Q: What does this site ask of a binder, chemically?

A: It asks for two things at once. The surface is mostly strands, with aromatic and greasy side chains to cover, but positive and negative charges sit close among them. A binder must bury the greasy parts without leaving charges unpaired or facing their own kind. The target is a WYL domain-containing protein from Methylococcales. Every structure and every change in binding discussed here is a model's prediction, and none has been measured.

Q: Here are the two chains, the second a 69-residue minibinder.
Target sequence: MELTDYIASNRAVAEAVCQRLAHEIDKLGLSATVTYPQYEGSSFELIKDPYTGQQNLCCYWFDQHKRHRLGRLQFNSDGSFYAEYDVSQPHPTKKKWFIESVTAWGQADNMKAEAKLLPMAQ
Starting binder: QFSYNFSEEEIKKLAPIFLKEIEAIPAKKGKPPTLDSILDFLDKPFAGGSVELQRLRNRVKYYILALLQ

Here is the predicted structure of the unmutated complex.
Amino acid sequence: MELTDYIASNRAVAEAVCQRLAHEIDKLGLSATVTYPQYEGSSFELIKDPYTGQQNLCCYWFDQHKRHRLGRLQFNSDGSFYAEYDVSQPHPTKKKWFIESVTAWGQADNMKAEAKLLPMAQ
Amino acid sequence: QFSYNFSEEEIKKLAPIFLKEIEAIPAKKGKPPTLDSILDFLDKPFAGGSVELQRLRNRVKYYILALLQ
């Protein structure tokens, strides 16, 4: 099975994941300068899973200016998927970066997601 | 039905291992490791695997990033 076949088979789920991640990012209430995962801007490859030996379709999102990976989406052979997406923000009071994690996972018909602020309680 | 709910203790147990490896990341002279280098390192040892393993790696990654910020 060729890469293009894997992409075609998973396109609908990949688009739904992008939409769900964008929804979770919006719930964080961040500035309008936040970059969203886009299906049209993603790149794909097949990667051999080091645990199962099977090929997984992986989708990546990059920061075009910094060549930094913002997130990934992995499709497993059992029909499950996992996605994570980093939202980088300048720290409000320090000259530092800080990152908030947005994740989505599950099956096409039972997707779960969460946006988790970095532990700032200390 | 099999579900991984990783405890905070399990995450805290793994974090020092990853932090020690981050401190070993080569840096350019006079500079700390870049964000890209840290993220590349944190993703490599755990690439692939089940959804539950992927979520564990994500939890540990962000715990470590919170410590570094």
How does that binder sit on the target before any mutation?

A: In the model, helix 3 does most of the work. Binder V51 and R55 lie against the target's Y82 and W105, Q54 hydrogen-bonds to R72 and Q74, and Y62 reaches D86, I99, S101 and L118. From helix 2, binder D43 pairs with the target's R69. This is the current lead.

Q: Take Q54 in helix 3. What does Q54Y do?

A: Q54Y is predicted to bind more weakly than the current lead, which stays. Q54 hydrogen-bonds to the target's R72 and Q74 and rests on Y82. For Y54 the model finds no placement it trusts, so its new contacts can't be read. Perhaps the bulkier ring can't replace the amide's polar contacts.

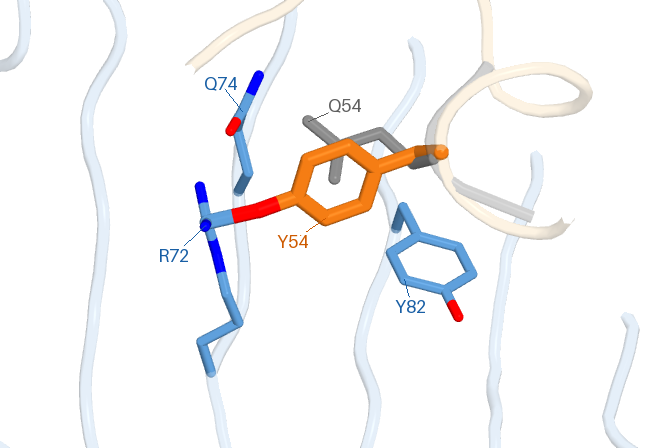
Close-up of Q54Y, with the old side chain in gray, the new one in orange and the target's R72, Q74 and Y82 in blue. Here and below, any dashes link polar atoms that lie close in one sampled model; a bond that most other predictions lack is treated as absent in the text.

Q: And A47L, in the loop between helices 2 and 3?

A: A47L scores below the current lead, so A47 remains. That small side chain only just reaches the target's P50 and Y51. The pose with leucine is uncertain, and the contacts don't explain the drop; the extra bulk may simply not fit this version of the interface.

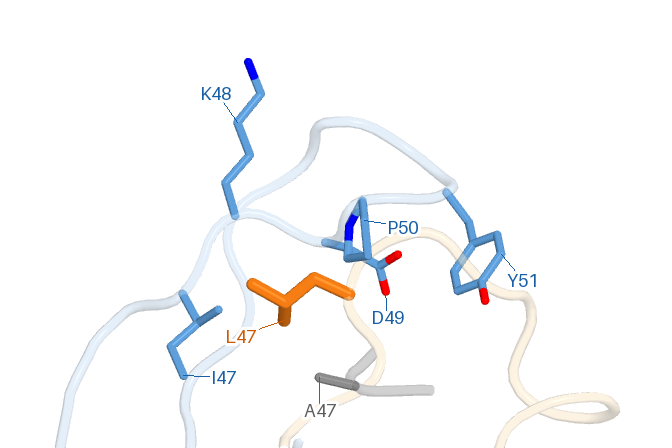
Close-up of A47L, the variant laid onto the earlier design's pose, near the target's I47, K48, D49, P50 and Y51.

Q: What about three at once: L39M in helix 2, with L53M and R55F in helix 3?

A: Together, L39M, L53M and R55F score level with the current lead, and none is kept. L39 is at the edge of contact with the target's D86 and I99, L53 packs against Y51, and R55 lies over Y82 and W105. The replacements have no reliable pose. All three are greasy, which may be why little is lost, though effects could also cancel.

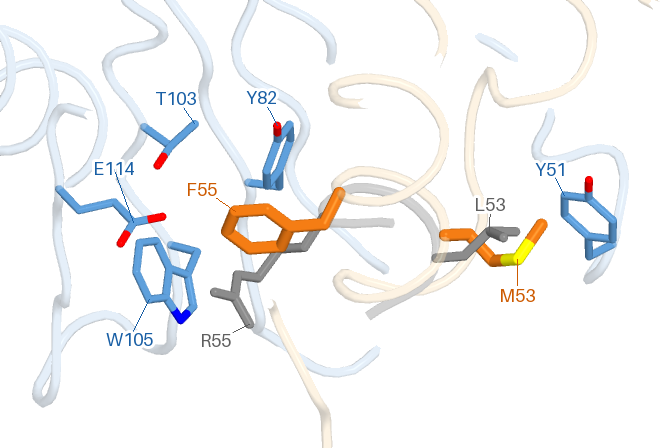
Close-up of L53M and R55F near the target's Y51, Y82, T103, W105 and E114.

Q: Next, Y62H, further along helix 3.

A: Y62H is about as likely to bind as the current lead, by the model, and isn't adopted. Y62 hydrogen-bonds to the target's D86 and also packs on I99, S101 and L118. H62 is not placed with confidence. Histidine is also a polar ring, so it may stand in for some of this.

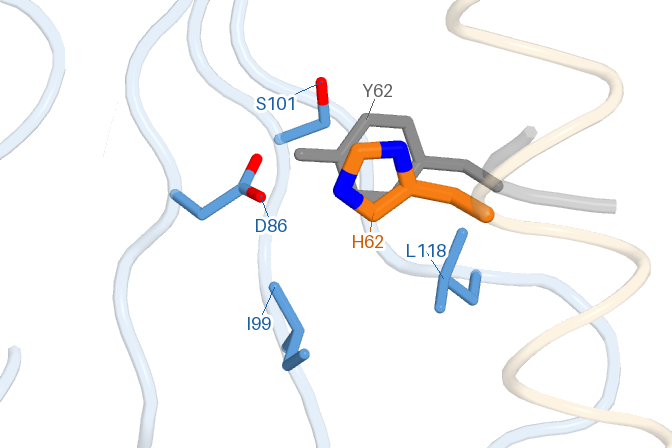
Close-up of Y62H near the target's D86, I99, S101 and L118.

Q: N58 is one turn before Y62. What happens with N58F?

A: N58F is predicted to bind more tightly, and it becomes the current lead. N58 had hydrogen bonds to the target's E84 and S101; F58 instead packs on E84, S101 and T103. Elsewhere, Q54 loses its bond to Q74 and Y62 its bond to D86. Since this mutation was made alone, the gain is its own, probably because the larger ring covers more surface.

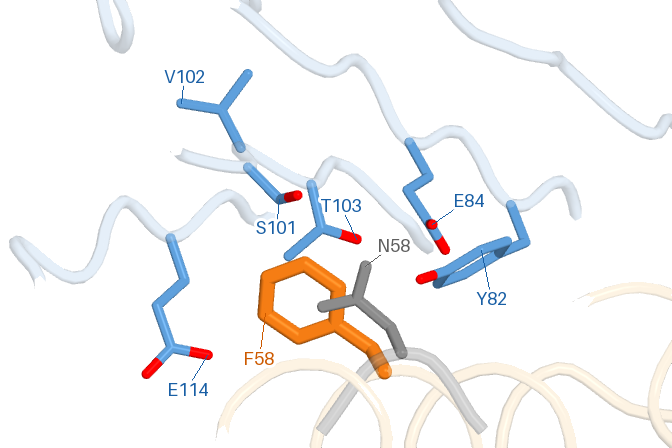
Close-up of N58F near the target's Y82, E84, S101, V102, T103 and E114.

Q: With F58 in place, how do I38V, L53A and F58H fare together?

A: The trio I38V, L53A and F58H scores below the current lead and is dropped. I38 has no steady contact with the target, while L53 packs on Y51 and F58 on E84, S101 and T103. The new pose isn't trustworthy. Less greasy bulk at 53 and 58 is a plausible cause, but the round can't separate them.

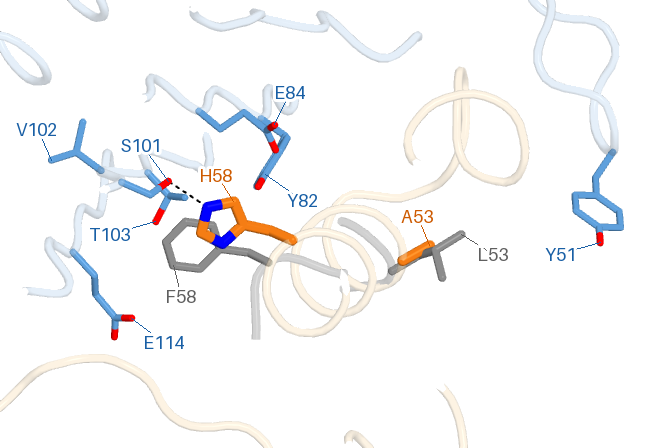
Close-up of L53A and F58H near the target's Y51, Y82, E84, S101, V102, T103 and E114.

Q: Now R57F with L65N, both in helix 3.

A: R57F plus L65N is predicted to bind more weakly, so the current lead stands. R57 sits near the target's R72, a like charge, but forms a salt bridge with E84. L65 packs on L118. The variant's pose is unclear; a polar asparagine facing that leucine may be part of the trouble, though R57F can't be excluded.

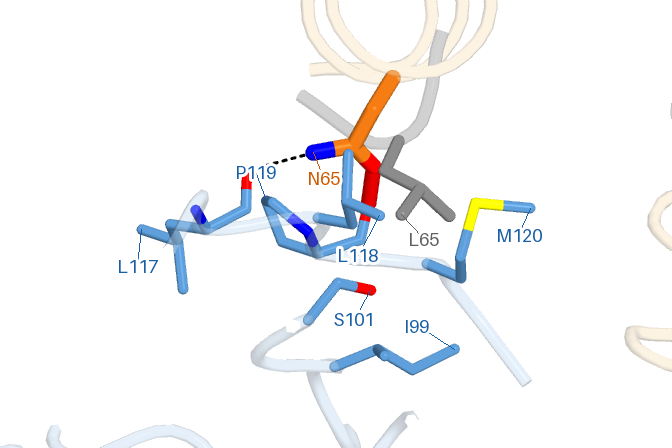
Close-up of L65N near the target's I99, S101, L117, L118, P119 and M120.

Q: Suppose A47L is tried again, now joined by Y62V?

A: A47L with Y62V is more likely to bind than the current lead, by the model, and both are carried forward with N58F. A47 barely met the target's P50, whereas L47 packs on I47 and R72. V62 keeps the contacts Y62 had with K116 and L118. Binder D40 also gains a salt bridge with R69. The greasy contact from L47 may help, but A47L alone fell short on the starting design, so the setting matters.

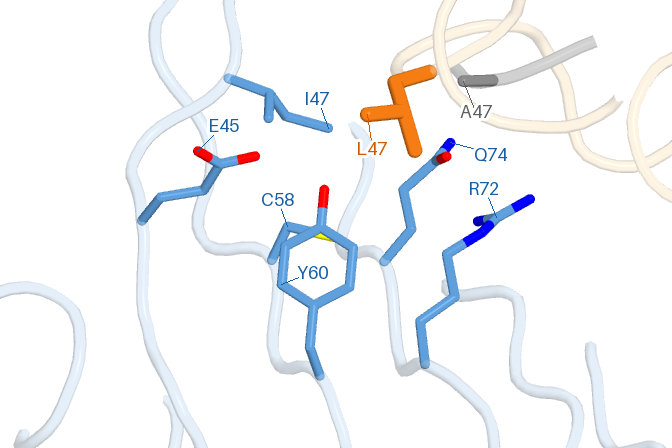
Close-up of A47L near the target's E45, I47, C58, Y60, R72 and Q74.

Q: F46R, at the end of helix 2, and R55D?

A: F46R and R55D together are predicted to bind far more weakly, and the current lead is unchanged. F46 is only marginally near the target's Q74. R55 packs on Y82 and W105 and forms a salt bridge with E114. The new pose is unreliable, but D55 would put a negative charge where a positive one paired with E114, a likely part of the loss.

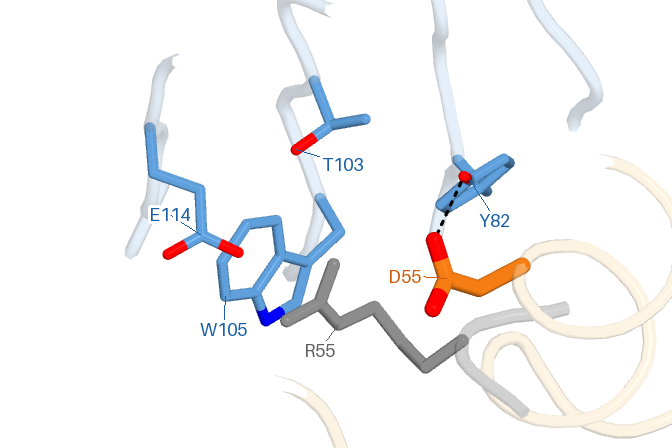
Close-up of R55D near the target's Y82, T103, W105 and E114.

Q: What of L35F and D43F in helix 2, with R57M in helix 3?

A: L35F, D43F and R57M leave predicted binding essentially where it was, so they aren't kept. D43 gives up salt bridges with the target's R69 and R72, and R57 gives up its one with E84; neither replacement holds a steady contact. Position 35 stays at the fringe of I99. Binder D36 gains a hydrogen bond to R69's backbone, but the contacts don't really explain the even result.

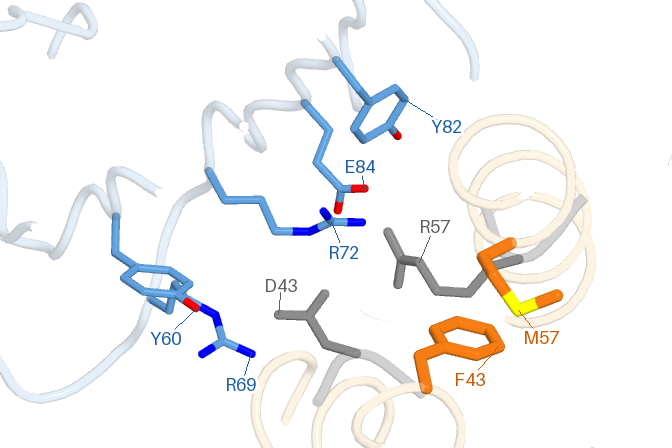
Close-up of D43F and R57M near the target's Y60, R69, R72, Y82 and E84.

Q: Then D40Q, Q54M and R55V.

A: With D40Q, Q54M and R55V, the design scores below the current lead, which remains. The binder shifts. D40 loses its salt bridge with the target's R69, and R55 its one with E114, though V55 still covers Y82 and W105. M54 trades a hydrogen bond to R72 for packing on Q74. Lost polar pairing is the likeliest reason, with no single mutation to blame.

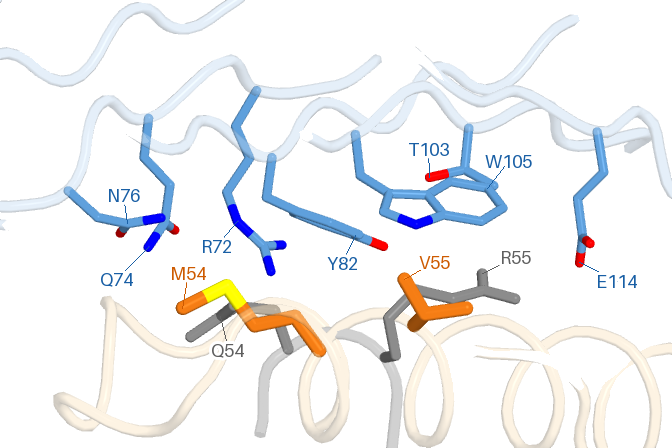
Close-up of Q54M and R55V near the target's R72, Q74, N76, Y82, T103, W105 and E114.

Q: How about N5S, K44Q and R57H?

A: N5S, K44Q and R57H together are predicted to bind far more weakly; none is kept. N5 never touches the target, and K44 is only marginally near R69. H57 loses the salt bridge with E84, and binder D40 loses its one with R69. Weaker charge pairing may contribute, yet R57M also lost the E84 bridge in a round that came out even, so the size of this drop is unexplained.

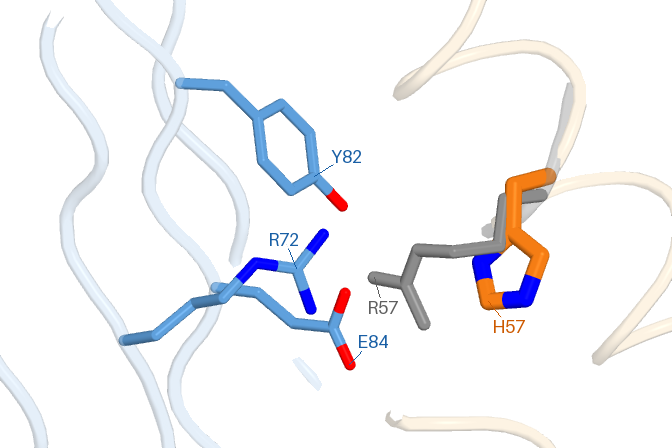
Close-up of R57H near the target's R72, Y82 and E84.

Q: Y4A, G48P and L65A?

A: Y4A, G48P and L65A, as a set, score below the current lead. Y4 makes no steady contact, and A65 still packs on the target's L118. At 48, a backbone hydrogen bond to Q74 gives way to proline packing on D49. The binder shifts, G49's backbone bond to Q74 goes too, and L47 leaves R72. Stiff proline may upset this loop, though the other two changes cloud the reading.

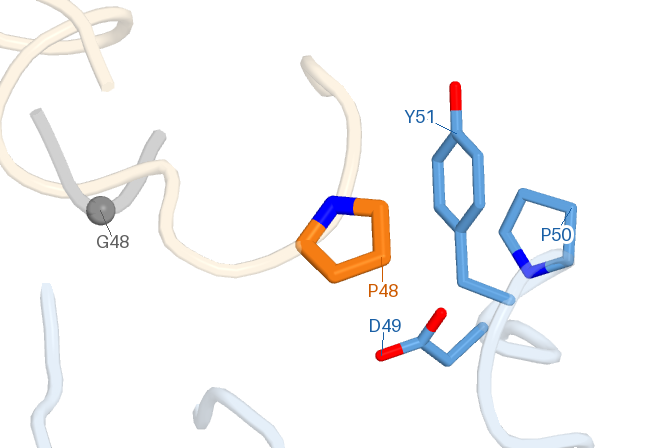
Close-up of G48P, the old binder laid onto the new pose, near the target's D49, P50 and Y51.

Q: And N5F, R57H and K61R?

A: N5F, R57H and K61R are far less likely to bind than the current lead, by the model, and are set aside. R57 pairs with the target's E84, and K61 with both E84 and D86. K61R keeps the positive charge, so charge alone doesn't account for the drop, and the uncertain pose offers no better answer.

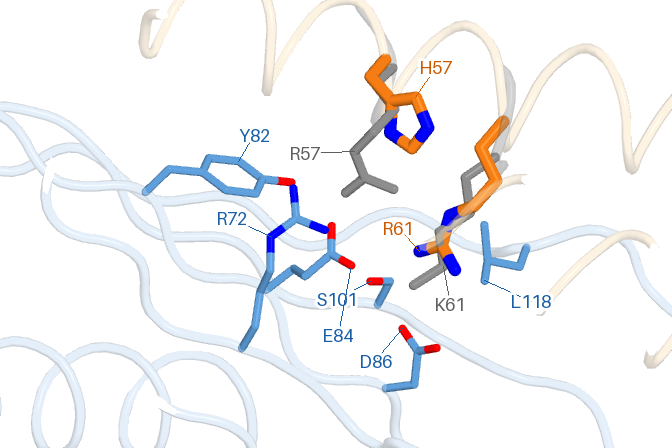
Close-up of R57H and K61R near the target's R72, Y82, E84, D86, S101 and L118.

Q: Now Y4F near the start of the chain, L39D in helix 2, and V62Y, which restores the original tyrosine.

A: Y4F, L39D and V62Y together are predicted to bind far more tightly, and all three join N58F and A47L in the current lead. F4 touches nothing on the target, and D39 sits near E84, a like charge that shouldn't help directly. Y62 packs on K116 and P119. The backbones of P45 and G49 gain hydrogen bonds to Y51 and N76, while the salt bridges of D40 with R69 and D43 with R72 are lost. The new backbone bonds may contribute, but the contacts don't show which mutation matters.

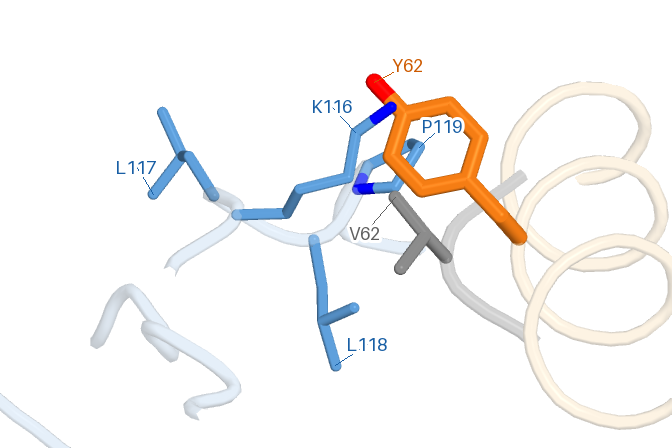
Close-up of V62Y near the target's K116, L117, L118 and P119.

Q: A66R, near the end of helix 3?

A: A66R scores about even with the current lead, so A66 stays. Alanine and arginine both pack on the target's P119. The added charge gains no partner, which may be why nothing much changes.

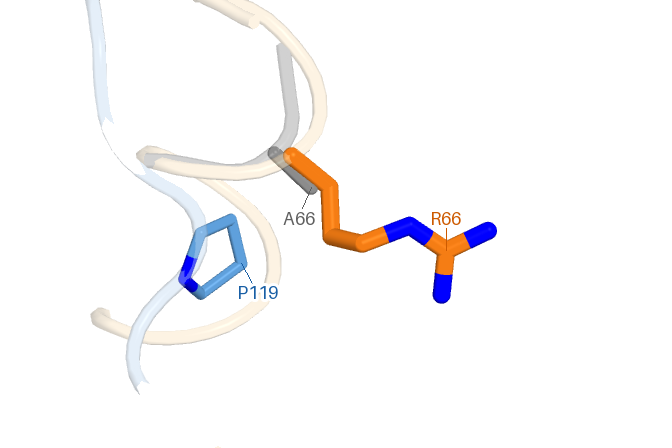
Close-up of A66R near the target's P119.

Q: L56Q, also in helix 3?

A: L56Q makes no real difference to predicted binding and isn't adopted. Neither side chain has a steady contact with the target, which probably explains it. Small new contacts, L47 on C58 and F58 on E84, don't move the result.

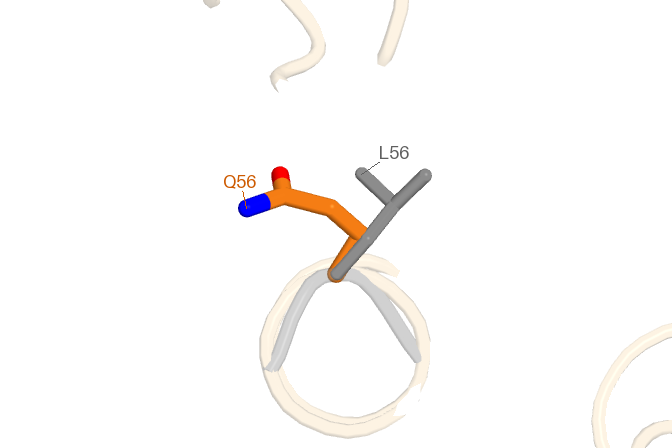
Close-up of L56Q, with no target residue close enough to be drawn.

Q: What if P45I, G48W and Q54L go in together?

A: P45I, G48W and Q54L are predicted to bind far more weakly, so the current lead holds. The backbone at 45 loses its hydrogen bond to the target's Y51, and at 48 its bonds to N56 and Q74. L54 still packs on Y82 but gives up the bond to R72. L47 also leaves R72. Bulky tryptophan in place of glycine may push the loop away, though the three can't be separated.

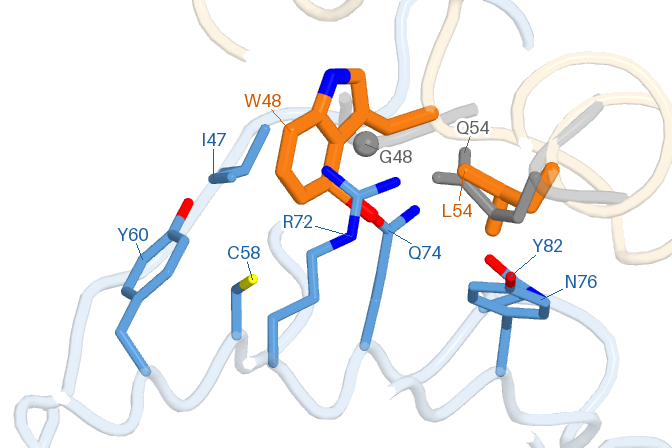
Close-up of G48W and Q54L near the target's I47, C58, Y60, R72, Q74, N76 and Y82.

Q: And A66R again, with K13R in helix 1 and P26V in a loop?

A: K13R, P26V and A66R match the current lead in predicted binding, and it stays as it is. Positions 13 and 26 have no steady contact with the target before or after, and R66 again packs on P119. Changes this peripheral would be expected to matter little.

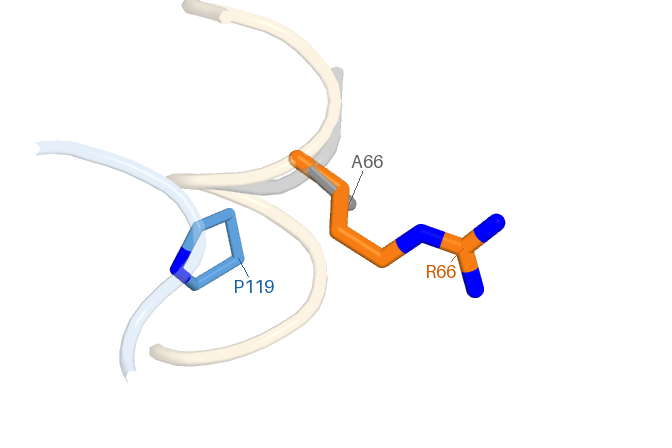
Close-up of A66R, made alongside K13R and P26V, near the target's P119.

Q: So which design comes out best?

A: The one carrying Y4F, L39D, A47L and N58F, with Y62 as it began. It is predicted to bind far more tightly than the starting binder.
Best design: QFSFNFSEEEIKKLAPIFLKEIEAIPAKKGKPPTLDSIDDFLDKPFLGGSVELQRLRFRVKYYILALLQ

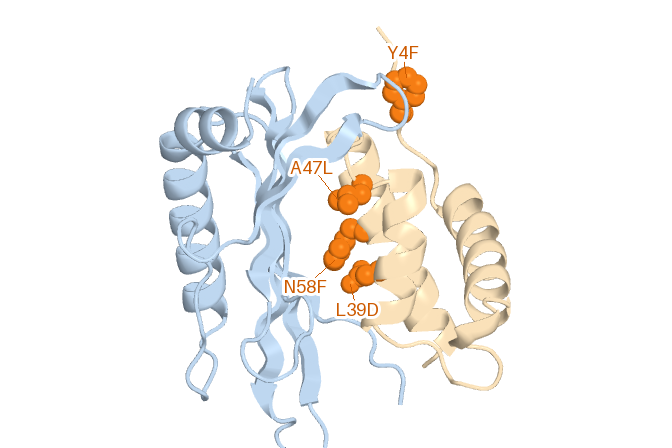
The whole final complex, target in pale blue and binder in pale orange, with the side chains that differ from the start as orange spheres.

Q: What, then, does this target want from a binder?

A: The predictions favor a helix 3 that is greasy where it meets the sheet and charged where it can pair. Position 58 gives the clearest lesson: an aromatic ring beside the target's S101 and T103 is favored over asparagine. Position 54 favors glutamine, which bonds to R72 while resting on Y82. Tyrosine alone did worse there, and methionine and leucine appeared only in losing sets.

At 55, arginine covers Y82 and W105 and pairs with E114. Avoid a negative charge there; greasy substitutes gave mixed results in company. Lysine at 61 suits the acidic E84, and even arginine came with a large predicted loss, though not alone. Leucine at 65 suits L118 and P119. Position 62 is more forgiving, since histidine came out even and valine sat in a winning pair.

In the loop, leucine at 47 can pack on I47 and R72, but its value depends on the rest of the design. Glycines at 48 and 49 let the backbone bond to N56, Q74 and N76, and proline or tryptophan at 48 came only with losses. Acids at 40 and 43 can pair with R69, but neither looks indispensable: D43F sat in an even round, and the best design does without D40's bridge. The gain that arrived with L39D and Y4F remains unassigned. Above all, avoid giving up polar partners around R72 and E114 without something to replace them.